Fitting a minibinder to a bacterial AMP-binding protein

How can a small protein cover a surface that mixes greasy side chains with polar and charged ones? Burying hydrocarbon is favorable, but polar groups that lose their water need new partners. The helices and loops at this site on an AMP-binding protein from a Gammaproteobacteria bacterium pose that problem to a 74-residue minibinder.

Target sequence: MTIATASKAAETPEETALADERGGIPWSYLGSILNRATNALLNAGLDPGQRIAVFAENSAETVMGHLAGILAGISTVPVNFHLTAAELQYILEDSEAGLLMVGPETIEVGLEAARAANIPLVECSSGVENLA

Starting binder: DNYIEKIEFEVEFDGKTYDVEIYRYESGRVRIFAYDEDGNEVLDYDTDALKTVKSERSLKLFASALLILKLNNN

Modelled complex:
Amino acid sequence: MTIATASKAAETPEETALADERGGIPWSYLGSILNRATNALLNAGLDPGQRIAVFAENSAETVMGHLAGILAGISTVPVNFHLTAAELQYILEDSEAGLLMVGPETIEVGLEAARAANIPLVECSSGVENLA
Amino acid sequence: DNYIEKIEFEVEFDGKTYDVEIYRYESGRVRIFAYDEDGNEVLDYDTDALKTVKSERSLKLFASALLILKLNNN
Repeated sequence: MTIATASKAAETPEETALADERGGIPWSYLGSILNRATNALLNAGLDPGQRIAVFAENSAETVMGHLAGILAGISTVPVNFHLTAAELQYILEDSEAGLLMVGPETIEVGLEAARAANIPLVECSSGVENLA
Repeated sequence: DNYIEKIEFEVEFDGKTYDVEIYRYESGRVRIFAYDEDGNEVLDYDTDALKTVKSERSLKLFASALLILKLNNN
């Protein structure tokens, strides 16, 4: 799925999407990440009404996960990154999550919980924090 | 529900400047407004999905991306 952010990236790839005292993040970079995440969600084969749980320590990755959900038209569940695998499994089952998104710091706990809840897991790395 | 934090910044898009305001409430809820150069409200978004996001940089990233998505859907 191509969306407005990806269209802007194609039109003005070097224009800065976000700038602060640490530097800028170009539209081409943001668009690329969001397209990959959105396509992964659409290809996951979620049933209607299933949600995506976002379980990441990194705030940028958490934001990207929620944005990808908005773009894919799929509801997301924010999850505290300090949860144990058992606590996470409960939330995945109670929220009827069809997919768990994790970052590099949370992947081990996420794998255990996703396996126990019998749902797929996707690791997302935004790269935003690395550019700063 | 009272806000406990307000973030204000500008976003430049397609040659125009937008004023963006982010409010965080005591509940953890986040509300995002944006206004064009004439003062017209172009974004009003309310979400519980950002309760776990503490970074101002990440909140600004979300708000900027959401605004651009809204503007390109017009």

All structures and outcomes here are model predictions, and experiments might show something different. Each step mutates the template, meaning the best binder so far, and is compared with it.

1. What do S55R in a loop and I68K and N73Q in the helix do to the starting binder? Result: a predicted loss. Ile68 originally rests against target Trp27, while the other two residues only graze the target. The variant cannot be placed reliably, but putting a charge in that hydrophobic contact may be costly.

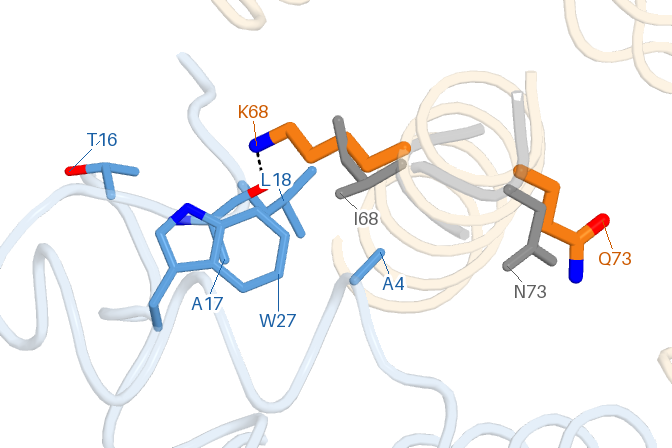
I68K and N73Q, with old side chains gray, new ones orange, and target residues including Ala4 and Trp27 blue. Each close-up shows one of several predicted models, with close polar atoms joined by dashes; only those that persist from model to model count as bonds in the text.

2. How do two neutral, polar replacements in the helix, R57S and L69Q, fare? Result: the variant ranks worse. In the template, Arg57 forms a salt bridge with target Asp20, and Leu69 meets target Ala4, Thr5 and Leu71. The new contacts are uncertain, and losing either the charge pair or the greasy side chain could be responsible.

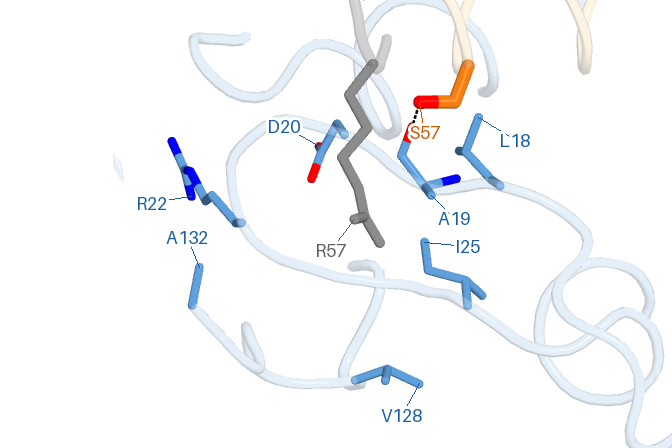
R57S beside target Leu18, Asp20 and Arg22.

3. What if the binder's loop takes A49W, L50I and T52V? Result: a loss is predicted. Ala49 lies against target His66 and shares a backbone hydrogen bond with it, while Leu50 and Thr52 make only light contact. No dependable arrangement emerges for the variant. Tryptophan may be too bulky, or the branched replacements may not suit the loop.

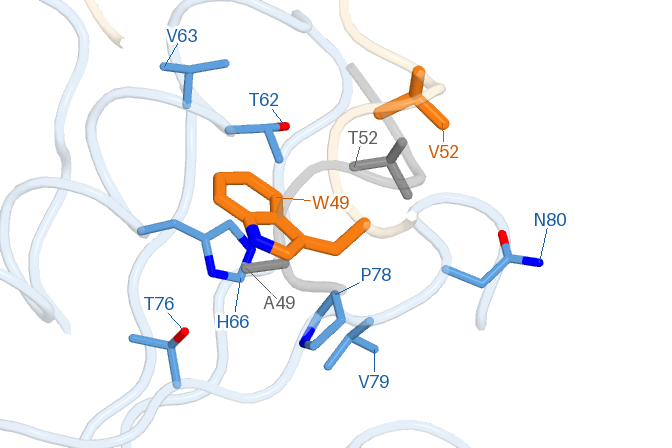
A49W and T52V near target Thr62, His66 and Pro78.

4. What follows from E12L in the first strand with A49P in the loop? Result: a large predicted loss. Glu12 only brushes target Glu15, whereas Ala49 has its backbone bond to target His66. Proline lacks an amide hydrogen and restricts the backbone, making it the likelier cause, though the variant has no reliable placement to confirm this.

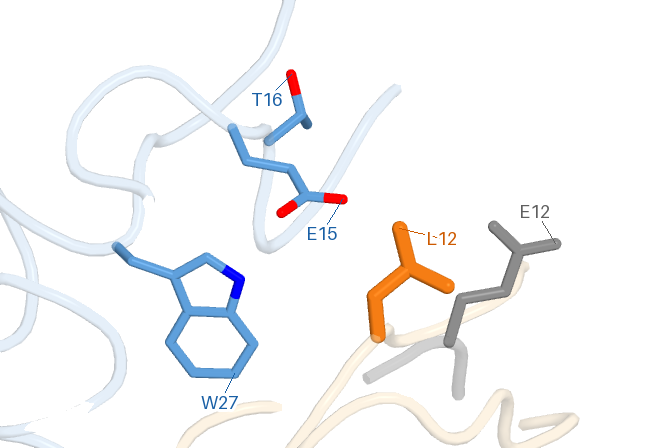
E12L with target Glu15, Thr16 and Trp27.

5. How does the helix respond to S58T, K60M and A65I? Result: the design ranks worse. Ser58 hydrogen-bonds to the backbone of target Ala60, Lys60 skims target Leu18, and Ala65 sits against target Leu67. The variant's position is unresolved, but branching at two formerly small residues could crowd the interface.

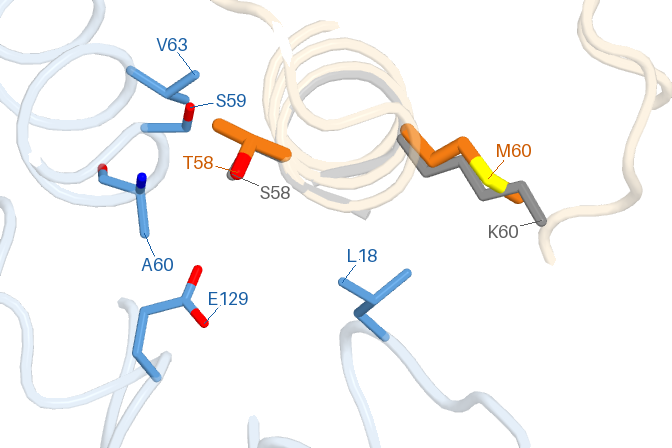
S58T and K60M overlaid on the earlier design's pose, near target Leu18, Ser59 and Ala60.

6. What about Y45W in the fourth strand, with R57E and S58T in the helix? Result: this is a predicted loss. Tyr45 has only marginal contact with target Ile70. Glutamate cannot keep the salt bridge to target Asp20, and threonine might disturb the bond to target Ala60. Without a trustworthy modelled complex, the cause stays open.

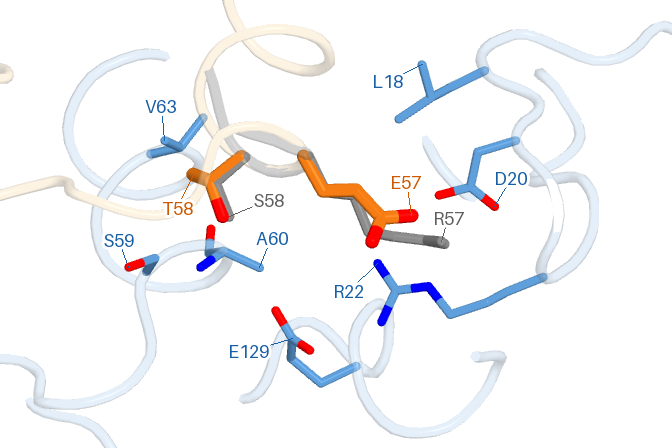
R57E and S58T overlaid on the earlier design's pose, near target Asp20, Arg22 and Ser59.

7. What does A49G do by itself? Result: it ranks worse. Glycine removes the methyl group from the loop residue touching target His66, and the binder no longer settles convincingly on the target. Lost packing, a floppier loop or both could explain this.

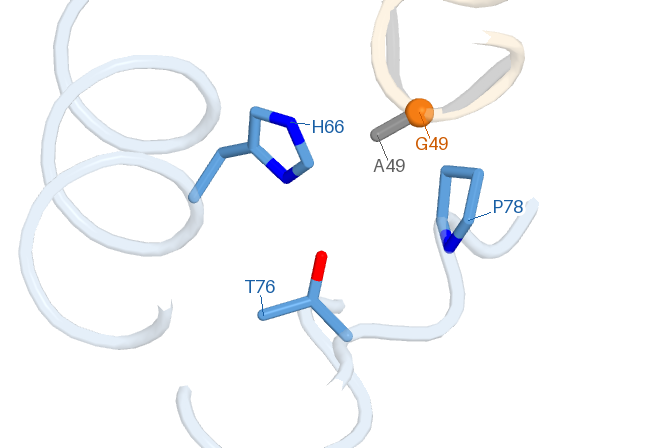
A49G with target His66, Thr76 and Pro78.

8. What happens when L61A and L69G shorten two helix side chains? Result: the prediction is a loss. The leucines originally cover target Leu18 and Leu71, respectively. The variant's contacts cannot be assigned, but it has less hydrocarbon to bury, and glycine may also loosen the helix.

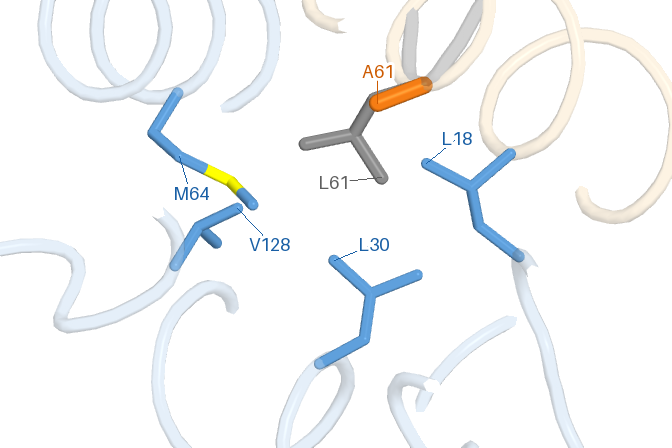
L61A overlaid on the earlier design's pose, near target Leu18, Leu30 and Met64.

9. Where do the helix mutations R57D, L61I and I68M leave the design? Result: essentially level, so the template stays. Arg57 pairs with target Asp20 but lies near the like charge of target Arg22. Asp57 reverses this, pairing with the arginine while facing the aspartate, which may be an even trade. Ile61 keeps target Leu18 and adds target Ile25, while Met68 retains target Trp27.

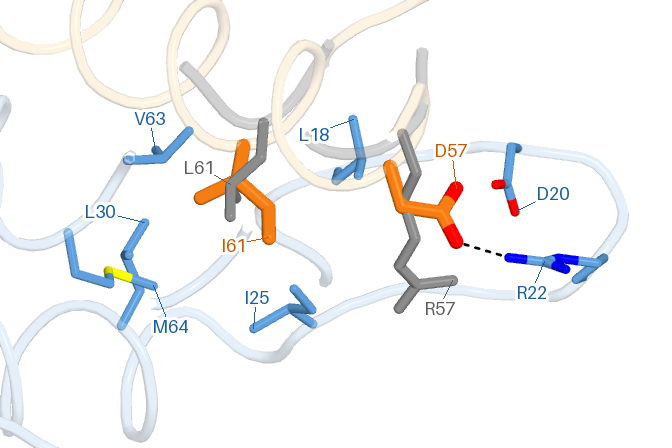
R57D and L61I among target Leu18, Asp20, Arg22 and Ile25.

10. How do Y45L in the fourth strand and A49E in the loop compare with the template? Result: they rank worse. Tyr45 is peripheral, while Ala49 directly meets target His66. The variant has no dependable placement, though partly burying a carboxylate at position 49 is a plausible penalty.

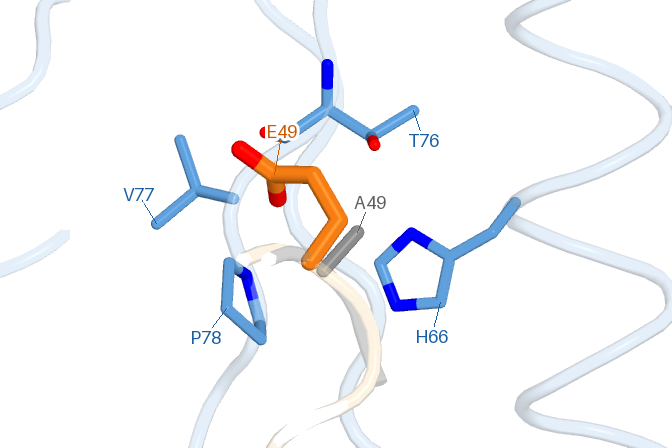
A49E overlaid on the earlier design's pose, near target His66, Thr76 and Pro78.

11. What does A49L do by itself? Result: a predicted gain, and this becomes the template. Leu49 keeps both the backbone hydrogen bond and the packing with target His66. No new partner appears to explain the gain, but with glycine losing here, leucine may simply fill the available space better.

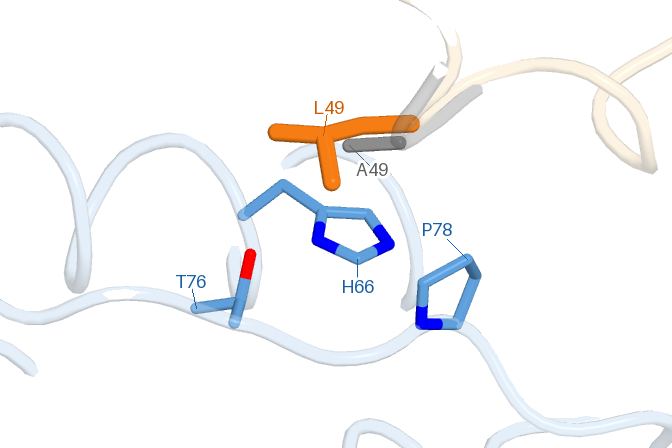
A49L with target His66, Thr76 and Pro78.

12. What comes of L69W, near the end of the helix? Result: the mutation ranks worse. Both leucine and tryptophan lean on target Leu71. The larger ring finds no additional partner in this template, so its bulk may be awkward to accommodate.

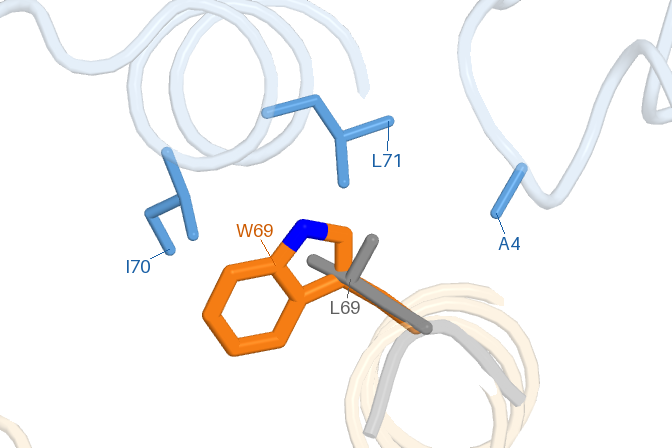
L69W near target Ala4, Ile70 and Leu71.

13. What if L49Y adds a ring to the loop while F62L removes one from the helix? Result: the pair ranks far worse. Leu49 meets target His66, and Phe62 spans target Val63, Leu67 and Ile70. No reliable complex is predicted. Tyrosine may crowd the loop, leucine may underfill the hydrophobic patch, or both.

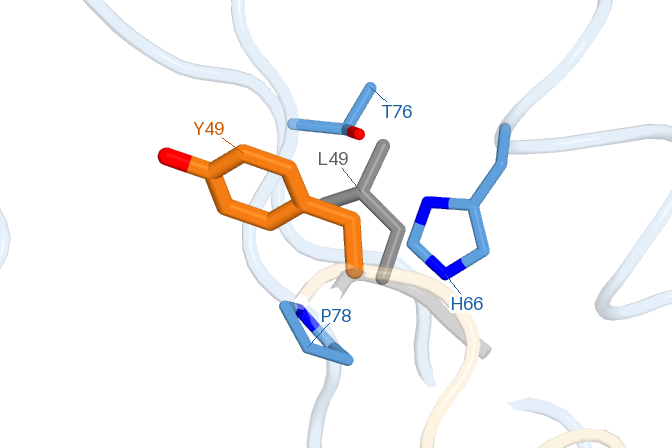
L49Y overlaid on the earlier design's pose, near target His66, Thr76 and Pro78.

14. How do R57Y and S58G play out early in the helix? Result: they rank better, and both join the template. Tyr57 lies against target Leu18 and Val128, giving up the salt bridge to target Asp20 but escaping the like charge of target Arg22. Gly58 loses serine's bond to target Ala60. Elsewhere, Ser55 gains a hydrogen bond to target Ser59, Leu61 reaches target Ala60, and Thr52 meets target Pro78. Together these contacts may outweigh the lost ones, though neither mutation can take sole credit.

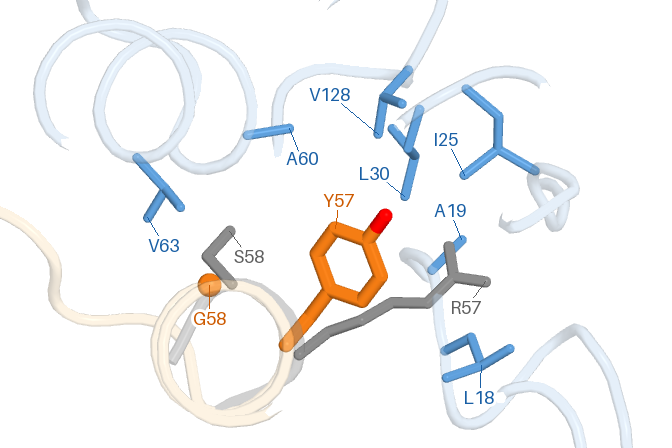
R57Y and S58G, with the old binder overlaid on the new pose, near target Leu18, Ala60 and Val128.

15. What is the effect of E12D and F13L in the first strand, plus L69F in the helix? Result: a predicted loss. Position 12 has no persistent contact either way, position 13 trades target Lys8 for target Trp27, and Phe69 meets target Leu71 just as leucine does. These contacts do not clearly explain the loss.

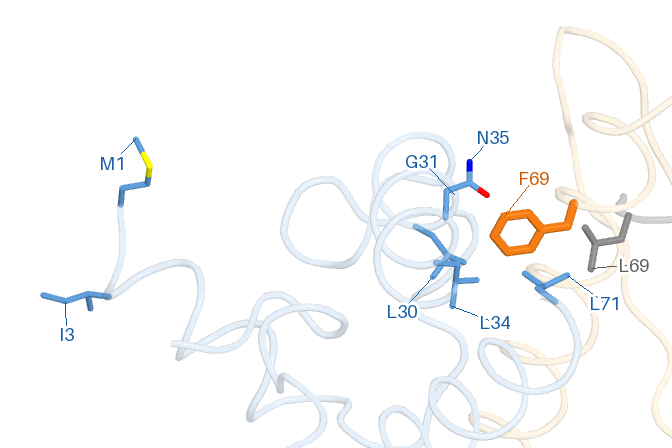
L69F among target Leu30, Leu34 and Leu71.

16. How does the binder take E12R in the first strand, with F62I and A65E in the helix? Result: the predicted loss is large. Glu12 has no regular partner, but Phe62 and Ala65 both cover the greasy patch around target Leu67. The variant cannot be positioned with confidence. Removing a ring and adding a charge over that patch probably suits it poorly.

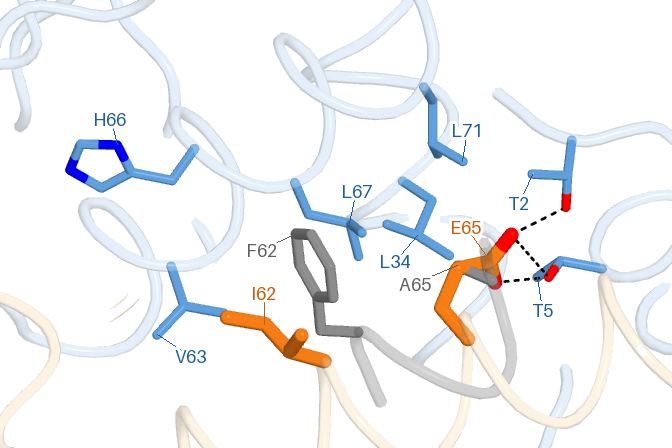
A65E and F62I near target Val63, His66 and Leu67.

17. What happens with S64V, I68P and L69W together in the helix? Result: a gain is predicted, and all three enter the template. Ser64 only grazes target Trp27, whereas Val64 rests on it and on target Ala17. Ile68 by now just brushes target Thr5, but Pro68 meets target Lys8 and Trp27 and forms a backbone-to-backbone hydrogen bond with that lysine. Trp69 keeps target Leu71 and adds target Thr5, Ser7 and Ile70, hydrogen-bonding to the threonine. The binder shifts, bringing Val11 and the Glu12 region of the strand to target Trp27, although Glu12 nears the like charge of target Glu15 and Thr52 leaves target Pro78. Since L69W alone loses in step 12, its fit appears to depend on its surroundings, perhaps on proline reshaping the helix.

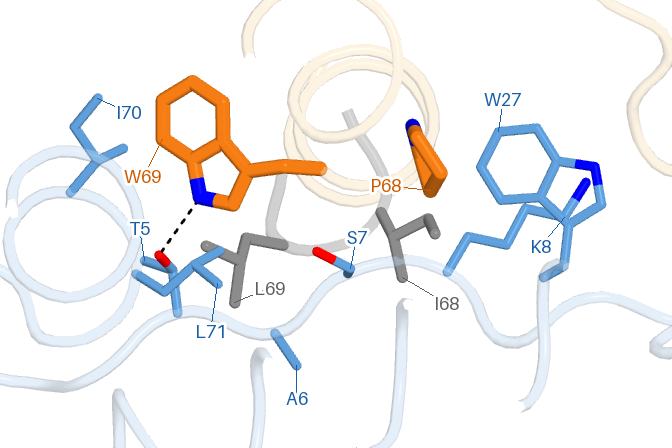
L69W and I68P with target Thr5, Lys8, Trp27 and Leu71.

18. What do V11L and F13V do in the first strand? Result: they rank worse, and the template stands. Leu11 only skims target Trp27, where valine sits snugly. Val13 keeps target Lys8 but loses phenylalanine's contacts with target Ala10 and Trp27. Glu12 also loses its backbone hydrogen bond with target Trp27, and Asp14 its salt bridge with target Lys8. A new contact between Asn72 and target Ala4 apparently cannot compensate.

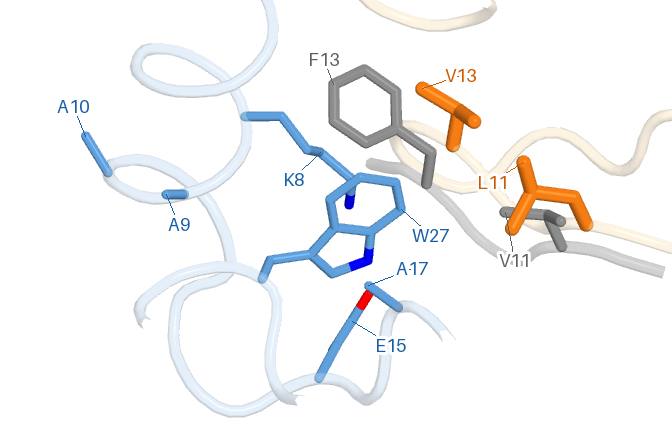
F13V and V11L near target Lys8, Ala10, Ala17 and Trp27.

The best design comes from step 17 and carries A49L, R57Y, S58G, S64V, I68P and L69W. It ranks far better than the start, and its interface is predicted with confidence.

Final binder: DNYIEKIEFEVEFDGKTYDVEIYRYESGRVRIFAYDEDGNEVLDYDTDLLKTVKSEYGLKLFAVALLPWKLNNN

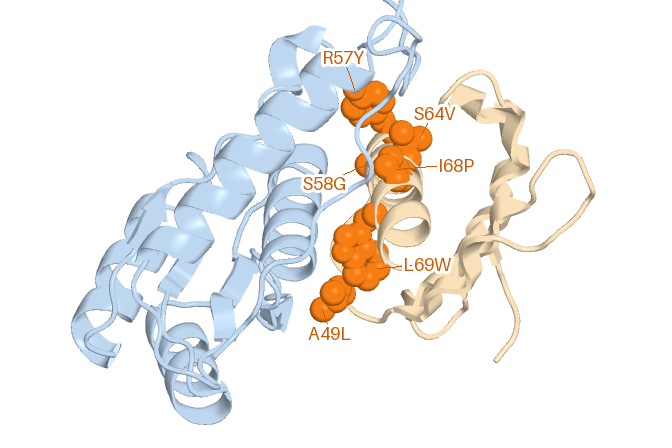
The whole final complex, with the target pale blue, the binder pale orange and side chains that differ from the start as orange spheres.

What does this target want from a binder? The predictions favor a helix with a largely hydrophobic face: Tyr57 and Leu61 over target Leu18, aromatic Phe62 across target Val63, Leu67 and Ile70, and small Ala65 against target Leu67. In the loop, they favor leucine at position 49, with its backbone bond to target His66. Some choices are supported only as sets: Tyr57 with Gly58, and Val64 with Pro68 and Trp69. In the first strand, Val11 and Phe13 help surround target Trp27, while nearby Asp14 pairs with target Lys8.

The predictions disfavor glycine at position 49 and extra bulk at position 69 that finds no new partners. With less certainty, because the mutations come in groups, they also argue against proline, aromatic rings or glutamate at position 49, smaller replacements for Phe13 or Phe62, and charges on the hydrophobic face at positions 65 and 68.